# Remodelling an antibody Fv interface on a SnoaL-like domain

The target is a SnoaL-like domain-containing protein from Alphaproteobacteria, and the binder is an antibody Fv.

Target sequence: MTDQTITDAEKAFAPIRAYIDALNSGDVDGVRAAYHFPHVLFNRGRVVHYPTADSFSLGDFLNRVGPDGWVRSSIDSHRVVLSGPQKVHFDVRFTRWRADGSAIGVHHSLYIVTEIDGRWGLQSRSSYG

Starting Fv sequence: VH: DVQLQESGPGLVKPSQSLSLTCTVTGYSITPDSVWNWIRQFPGNKLEWMGYIFGKEIAYYNPSLKSRISITRDTSKNQFFLQLNSVTTEDTATYYCAIWYERKQYWGQGTLVTVSA VL: DIVLTQSPTIMSVSPGEKVTLTCSASSSVNSNLLYWYQQKPGSSPKVWIYSTSKLASGVPARFSGSGSGTSYSLTISSMEAEDAASYFCLQLHGYYFTFGGGTKLELK

Modelled complex:
């Protein structure tokens, strides 16, 4: 029971880990593979809708974080905020880093993952920057 | 323990290319790490040359941008410097370095002399 | 491009004297991204001070760093023989690092 519960939580979190790993590699196809589409981002008072994988690119992210000197992100912690069949909400704390290893800052995001056709994917992100 | 070792020819003729290898032990090359080349001239001045990170993302010192290339081979745990069209002003000790989470690991440096 | 200027190039100091090394930038730099390196002959440079004022592990308490904007300094409260070395400042702006020209600190 506890081992199965841990396995289910790790299955649901895996897309978020895959997203961050792909982002750190500059791998747009990896990010698309970690998402479900349609994908929604709520950030800085904007709602951004990505109806298909082709509608998503890394350009907007890289333009946003480039002035800060972003080279990678690391996940510091996560917790389940709300869970149910085929849907989990995660509170994720992560740090953005510069080339010298200094921190740009710590960020919190609410990530919604869903299971669709046997695959967990990141469906929506609510972020503060 | 992480160790870095520079290797390559100690003597290069003007107008040729300088090629160096940094071999890393005790640490696996990952997208999360920033892999640098730095050189030190005979007058002790240091110059950051460039780094590579992510899948194949590199940034170079603007003074070298037309002549420099940094690449890596993660299967061999190595990364490489190529500097084209060298002159005697490129004579220096060349260091490789890994910068990760405020920690820095430096090689011992290798002297490259550019001379006819 | 940000240029870091360190002067003097060579400084001779007697044991016990206070030492101040300077690093001037051509335009304002982020003090969180300002470093000092120590290098002894035959060795690679070592991070000595990071984020302007934070001492790297193992650095003696007689060392300190300060500054903001375009003006930064490394201070040794009382010179010791082991402090004789070359000292370099470094800054990061966006994706680009710049070293200062260095100061060689000698014991009189």
């Amino acid at each position: 029971m506890t081992d199965q519960t841990i396995t289910d939580a790790e299955k649901a979190f895996a897309p978020i880990r895959a997203y961050i790993d792909a982002l750190n590699s500059g791998d747009v196809d990896g990010v698309r593979a970690a998402y479900h589409f349609p994908h929604v981002l709520f950030n800085r008072g904007r709602v951004v809708h990505y109806p298909t994988a082709d509608s998503f690119s890394l350009g907007d992210f890289l333009n946003r974080v480039g002035p800060d000197g972003w080279v990678r992100s690391s996940i510091d912690s996560h917790r389940v905020v709300l869970s149910g069949p085929q849907k989990v909400h995660f509170d994720v704390r992560f740090t953005r880093w510069r080339a010298d290893g200094s921190a740009i800052g710590v960020h919190h995001s609410l990530y919604i993952v869903t299971e669709i056709d046997g695959r967990w994917g990141l469906q929506s992100r609510s972020s503060y920057g | 323990d992480v160790q870095l070792q520079e290797s390559g020819p100690g003597l290069v003729k003007p107008s040729q290319s300088l090629s160096l290898t940094c071999t890393v032990t005790g640490y696996s090359i990952t997208p999360d790490s920033v892999w640098n080349w730095i050189r030190q001239f005979p007058g002790n001045k240091l110059e950051w040359m460039g780094y590579i990170f992510g899948k194949e993302i590199a940034y170079y010192n603007p003074s070298l941008k037309s002549r420099i290339s940094i690449t890596r081979d993660t299967s061999k745990n190595q990364f490489f410097l190529q500097l084209n069209s060298v002159t005697t002003e490129d004579t220096a000790t060349y260091y490789c370095a890994i910068w990760y989470e405020r920690k820095q690991y430096w090689g011992q440096g290798t002297l490259v002399t550019v001379s006819a | 491009d940000i240029v870091l200027t360190q002067s003097p190039t060579i400084m001779s100091v007697s044991p016990g004297e206070k030492v101040t090394l300077t690093c001037s930038a051509s335009s304002s730099v982020n003090s969180n991204l300002l470093y000092w390196y120590q290098q002894k002959p035959g060795s690679s440079p070592k991070v000595w001070i990071y984020s302007t004022s934070k001492l790297a592990s193992g650095v003696p308490a007689r060392f300190s760093g300060s500054g903001s904007g375009t003006s930064y300094s490394l201070t040794i409260s009382s010179m010791e023989a082991e402090d004789a070395a070359s000292y370099f400042c470094l800054q990061l702006h966006g994706y680009y690092f710049t070293f200062g020209g260095g100061t060689k600190l000698e014991l009189k």

The structures and the binding outcomes below all come from computation, not from measurement. Numbering runs sequentially along each chain as shown; H: and L: mark the binder's heavy and light chains, and residues without a prefix belong to the target.

## CDR-L1 and CDR-H3 near D100 and R72

The first variant carried two mutations, H:Y100R in CDR-H3 and L:L33S in CDR-L1. It was predicted to bind much more tightly than the starting design and became the incumbent. L:L33 had packed against R98, whereas L:S33 hydrogen-bonded to D100 and S102. A small polar side chain probably suits this polar stretch better than leucine did. H:Y100 had made only slight contact with R72, and H:R100 made no lasting contact, so the model shows no clear role for it. The two mutations were not tested apart.

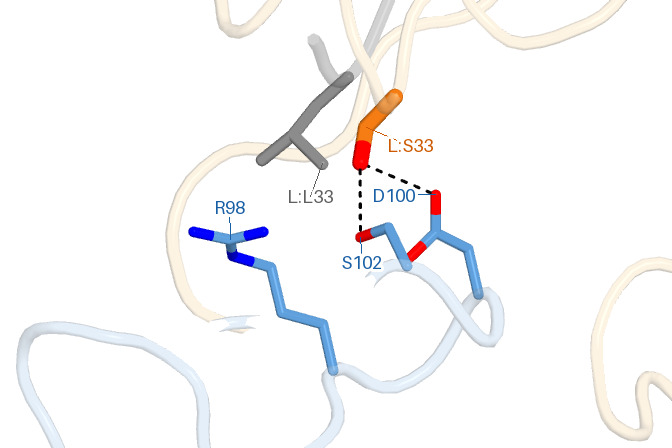
L:L33S beside target residues R98, D100 and S102, with the old side chain in gray, the new one in orange and the target's residues in blue. Here and below, any dashes link polar atoms that lie close in one sampled model; only those that persist from model to model count as bonds in the text.

## CDR-H1 opposite N24 and R72

Next came H:D32F and H:S33A, neighbors in CDR-H1. Together they outperformed the incumbent in silico, and both were carried forward. H:D32 had packed on R72; H:F32 kept that contact and added N24. The likely reason is size, since a phenylalanine ring offers more surface than an aspartate. Position H:33 had no steady target contact before or after, so the contacts assign H:A33 no part in the gain.

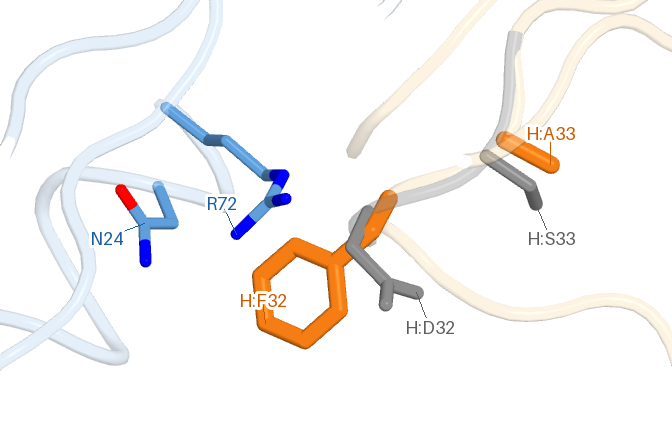
H:D32F and H:S33A, shown with target residues N24 and R72.

## CDR-H2 along S25, G26 and V71

The following variant paired H:I57Y in CDR-H2 with H:R102Q in CDR-H3. It was computed to be about level with the incumbent, which stayed in place. H:I57 had only grazed S25 and G26, while H:Y57 packed on both, reached L62 and W70, and hydrogen-bonded to the backbone of L23. At the other site, H:R102 had formed a salt bridge with D100. H:Q102 lost it, though a backbone-to-backbone hydrogen bond with D100 appeared and packing on G101 and S102 remained. The new tyrosine contacts may have offset the lost charge pairing, but the pair cannot be separated.

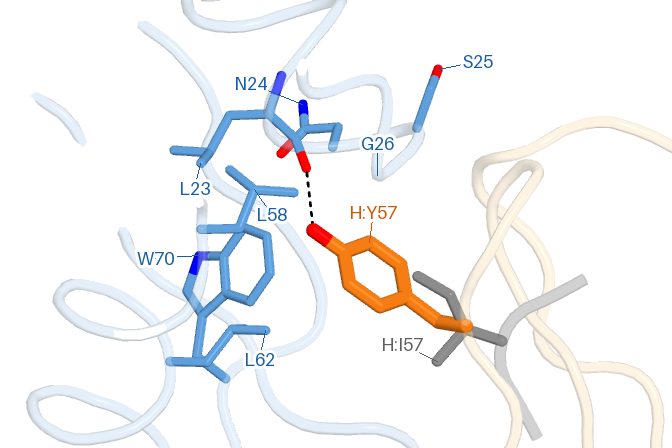
H:I57Y, shown with target residues including L23, S25, G26, L62 and W70.

H:V34W, in CDR-H1, was then combined with H:I57L. This variant was predicted to bind far more weakly, and the incumbent was kept. H:V34 had packed on A99, and H:I57 had lightly touched S25 and G26. The prediction did not settle on a reliable binding arrangement for the variant, so there are no new contacts to interpret. Tryptophan is much bulkier than valine and may not have fitted beside A99, although H:I57L was never tested without it.

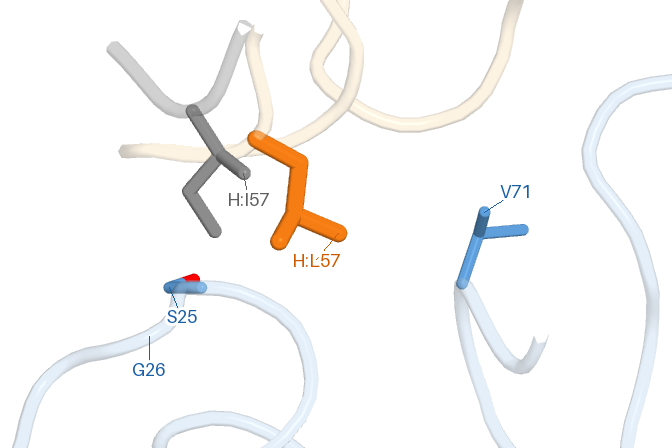
H:I57L laid onto the earlier design's pose, near target residues S25, G26 and V71.

## The light chain around R98 and D100

Two light-chain mutations followed: L:Y35G in CDR-L1 and L:L92Y in CDR-L3. The result was a large computed loss, and neither was kept. In the incumbent, L:Y35 packed on D100 and hydrogen-bonded to it, while L:L92 packed on R98 and D100. Again no trustworthy pose emerged. Glycine has no side chain with which to replace the tyrosine's contacts, which may account for some of the loss; the share due to L:Y92 is unknown.

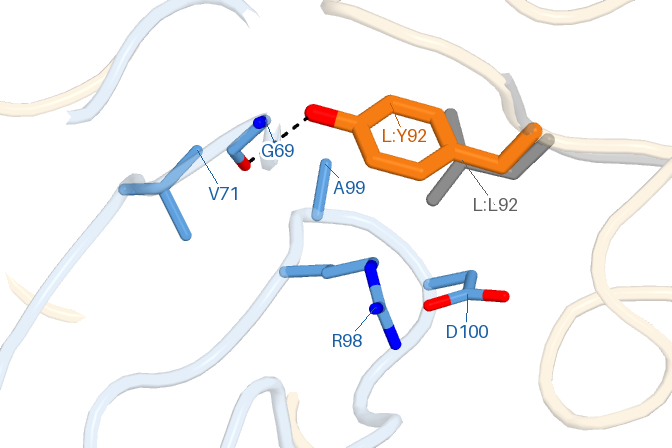
L:L92Y, shown with target residues including R98, A99 and D100.

H:Y51V in CDR-H2 was tested alongside L:L92N. This variant, too, underperformed the incumbent by a wide margin in silico and was set aside. H:Y51 had packed on A99; H:V51 held no steady contact, plausibly because valine is so much smaller. L:N92 hydrogen-bonded to D100 and still packed on it, but lost R98. Elsewhere, H:R102 lost its salt bridge and L:Y35 its hydrogen bond, both with D100. New contacts from H:P31 to S25 and from H:E101 to R72 did not make up the difference.

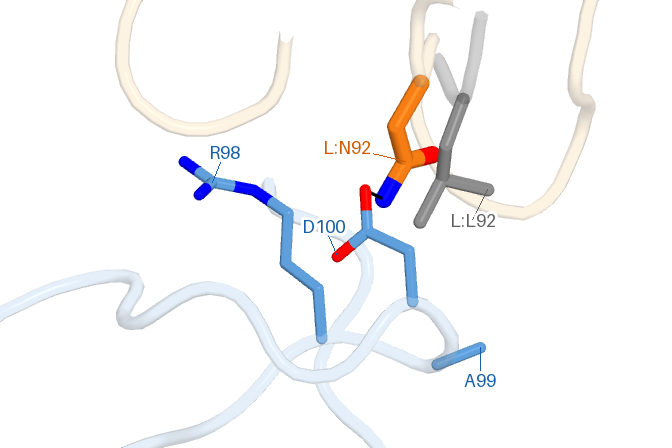
L:L92N, shown with target residues R98, A99 and D100.

## The heavy-chain loops over W70, V71 and A99

H:T30P in CDR-H1 and H:W99F in CDR-H3 came next. The variant was predicted to bind more tightly and replaced the incumbent. Neither original residue had a steady target contact; H:P30 gained none, and H:F99 only brushed A99. The larger changes lay around them. H:V34 and H:Y51 now packed on V71, and H:F53 on W70, while L:Y95 gave up its packing on G66 and G69 and its hydrogen bond to the backbone of W70. The extra nonpolar packing may explain the gain, but which mutation prompted it is unclear.

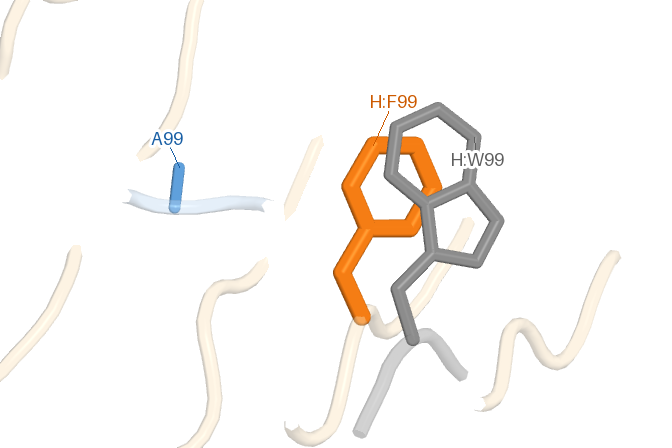
H:W99F, shown with target residue A99.

The next variant joined H:F53P in CDR-H2 to H:E101D in CDR-H3. It was computed to be unfavorable, and the incumbent remained. H:F53 had packed on W70 and V71, but H:P53 touched only V71. H:E101 had formed a salt bridge with R72 and a backbone-to-backbone hydrogen bond with G101; H:D101 merely grazed R72. Aspartate is shorter than glutamate, so it may have fallen short of the arginine. H:V34 and H:Y51 also lost V71, and H:K55 its backbone hydrogen bond with S25, although L:Y95 regained its contacts with G66, G69 and W70.

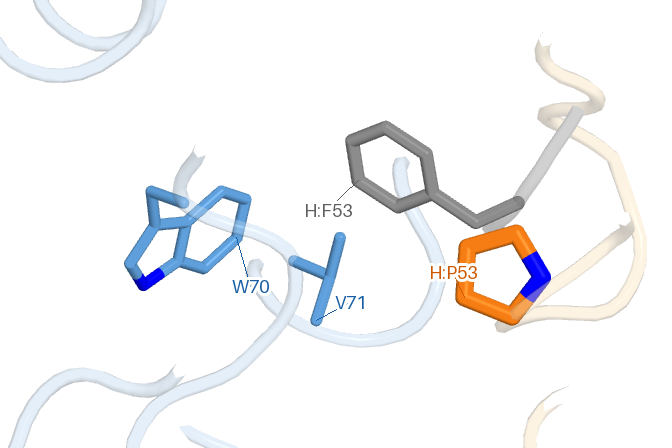
H:F53P, shown with target residues W70 and V71.

H:F53W was then tried with H:F99Y. The pair was predicted to bind far more weakly and was not carried forward. At the mutated positions the contacts hardly differed: H:W53 still packed on W70 and V71, and H:Y99 still brushed A99. The visible losses were elsewhere, with H:V34 and H:Y51 leaving V71 and H:I57 leaving L62. A bulkier tryptophan may have disturbed this packing, but the contacts do not fully explain so large a drop, particularly as H:K55 gained a salt bridge with D27 and L:Y95 packed on G66 and G69.

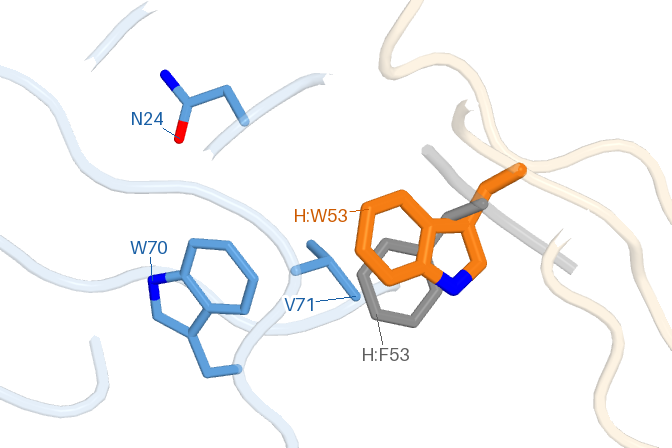
H:F53W, shown with target residues N24, W70 and V71.

H:F99Y appeared again, this time with H:Y51L. In silico the variant was roughly equal to the incumbent, which was retained. H:Y51 had packed on V71 and A99, whereas H:L51 only skimmed A99; H:Y99 did the same. New packing by H:P31 on S25 and by L:Y95 on G66 and G69 may have compensated. Since H:F99Y was tolerated here, H:F53W looks the likelier source of the previous loss, though the different partners leave room for doubt.

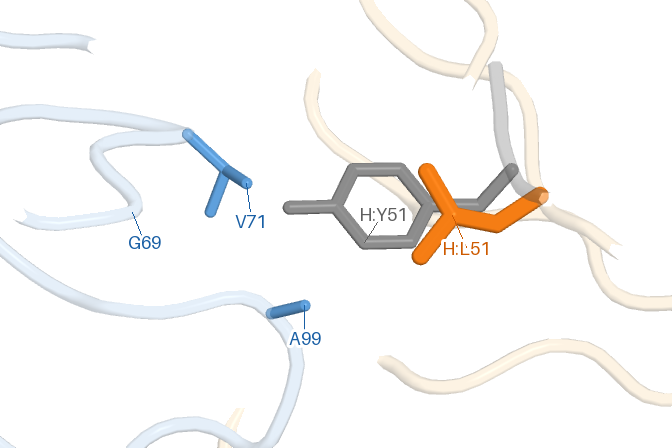
H:Y51L, shown with target residues G69, V71 and A99.

## Polar and charged contacts at D100, S25 and R72

H:Y59H in CDR-H2 was paired with L:Y35K in CDR-L1. The variant was predicted to bind more weakly, so the incumbent stood. H:Y59 had lightly touched L62 and G66, and H:H59 touched neither. L:Y35 had packed on D100 and hydrogen-bonded to its side chain and backbone; L:K35 kept the packing and formed a salt bridge. That new charge pair may simply have displaced an old one, because H:R102 lost its own salt bridge with D100. L:S33 also lost its hydrogen bonds to D100 and S102, despite new contacts from L:N30 and L:N32 to R98 and from L:N32 to the backbone of A103.

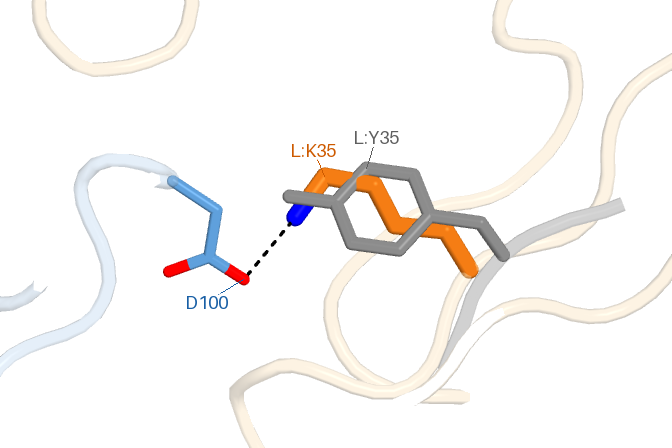
L:Y35K, shown with target residue D100.

With H:K55L in CDR-H2 and L:L92Q in CDR-L3, the computed outcome was again unfavorable, and neither mutation was kept. The contacts do not explain this. H:L55 preserved the backbone hydrogen bond with S25 and added packing on S25 and D27. L:Q92 still packed on R98 and D100 and gained a hydrogen bond to the backbone of D100. One possibility is that uncharged leucine is a poorer neighbor for acidic D27 than lysine.

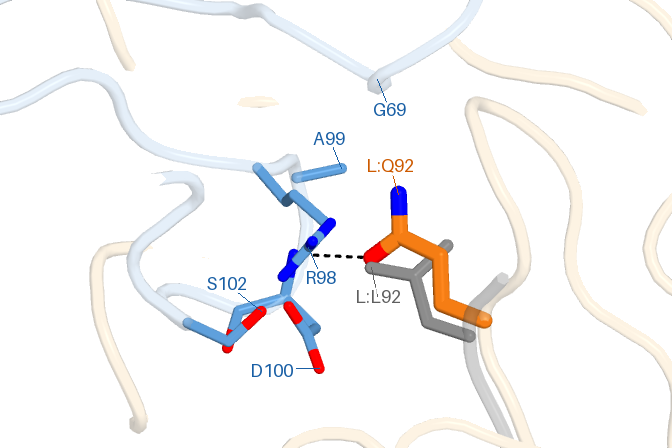
L:L92Q, shown with target residues including R98, A99 and D100.

H:F53I and H:E101Q were introduced together. The variant underperformed the incumbent in silico and was dropped. H:I53 kept V71 but lost W70. H:Q101 lost both the salt bridge with R72 and the backbone hydrogen bond with G101, gaining a backbone-to-backbone hydrogen bond with D100 and packing on S102. Glutamine is neutral and cannot replace glutamate's charge pairing, a probable contributor. H:V34 and H:Y51 again left V71, and H:K55 lost S25, while L:L92 gained A99 and L:Y95 gained G66 and G69.

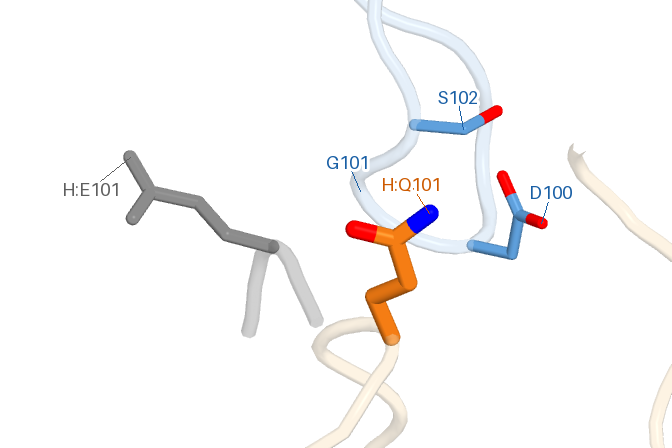
H:E101Q, with the old binder laid onto the new pose, near target residues D100, G101 and S102.

## CDR-L3 across G66, P67 and A99

L:Y95W and L:F97H were both in CDR-L3. Their variant was predicted to bind much more weakly, leaving the incumbent unchanged. L:Y95 had brushed G66, P67 and G69, and L:W95 packed on P67 alone. L:F97 had packed on A99 and D100, but L:H97 had no steady contact. Histidine is more polar than phenylalanine and probably a poorer match for A99, though the effect of L:W95 was not isolated.

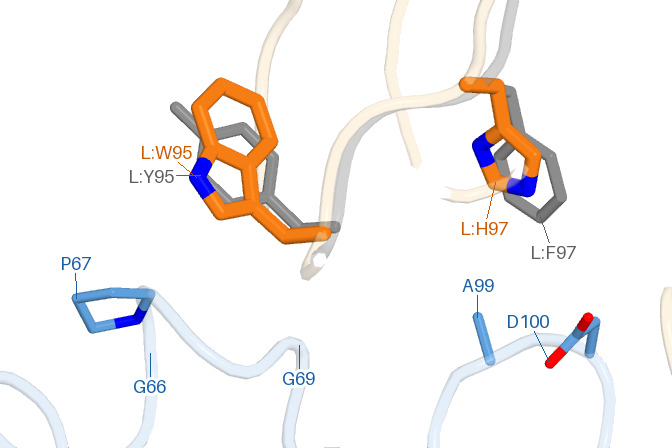
L:Y95W and L:F97H, shown with target residues G66, P67, G69, A99 and D100.

The best design overall was therefore the incumbent carrying H:T30P, H:D32F, H:S33A, H:W99F, H:Y100R and L:L33S. It was predicted to bind far more tightly than the starting Fv, with moderate confidence in its modelled interface.

Best design sequence: VH: DVQLQESGPGLVKPSQSLSLTCTVTGYSIPPFAVWNWIRQFPGNKLEWMGYIFGKEIAYYNPSLKSRISITRDTSKNQFFLQLNSVTTEDTATYYCAIFRERKQYWGQGTLVTVSA VL: DIVLTQSPTIMSVSPGEKVTLTCSASSSVNSNSLYWYQQKPGSSPKVWIYSTSKLASGVPARFSGSGSGTSYSLTISSMEAEDAASYFCLQLHGYYFTFGGGTKLELK

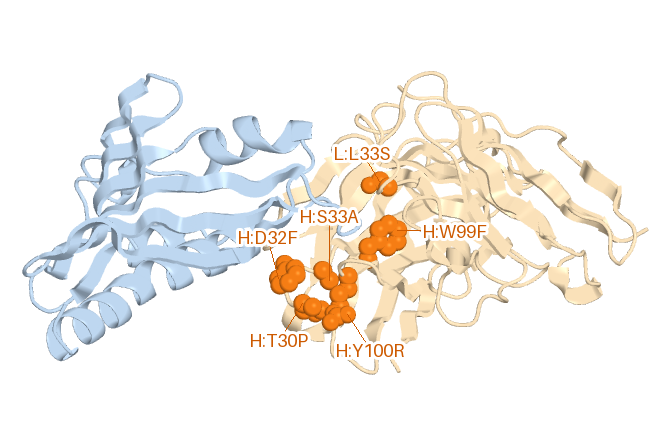
The whole final complex, with the target in pale blue, the binder in pale orange and the side chains that differ from the start as orange spheres.

## What this target wants from a binder

The predictions favor a nonpolar heavy-chain surface over W70, V71 and A99. Phenylalanine at H:53 has the strongest support: proline, isoleucine and tryptophan all came with losses, though always alongside a second mutation. Valine at H:34 fits the same surface, and tryptophan there is best avoided. H:51 can apparently be tyrosine or leucine, while valine is doubtful. Phenylalanine at H:32 is favored next to N24 and R72.

Around that surface, the predictions favor polar and charged partners. Glutamate at H:101 pairs with R72, and both aspartate and glutamine accompanied losses, though H:53 changed each time too. Serine at L:33 and tyrosine at L:35 suit D100. Arginine at H:102 pairs with D100 as well, but glutamine was tolerated alongside H:I57Y.

In CDR-L3, leucine at L:92 and phenylalanine at L:97 are the safer choices. Tyrosine, asparagine and glutamine at L:92 all appeared in weaker variants, even where they added hydrogen bonds to D100. A new polar contact is therefore no guarantee of a better predicted binder, especially if it costs packing or charge pairs already in place.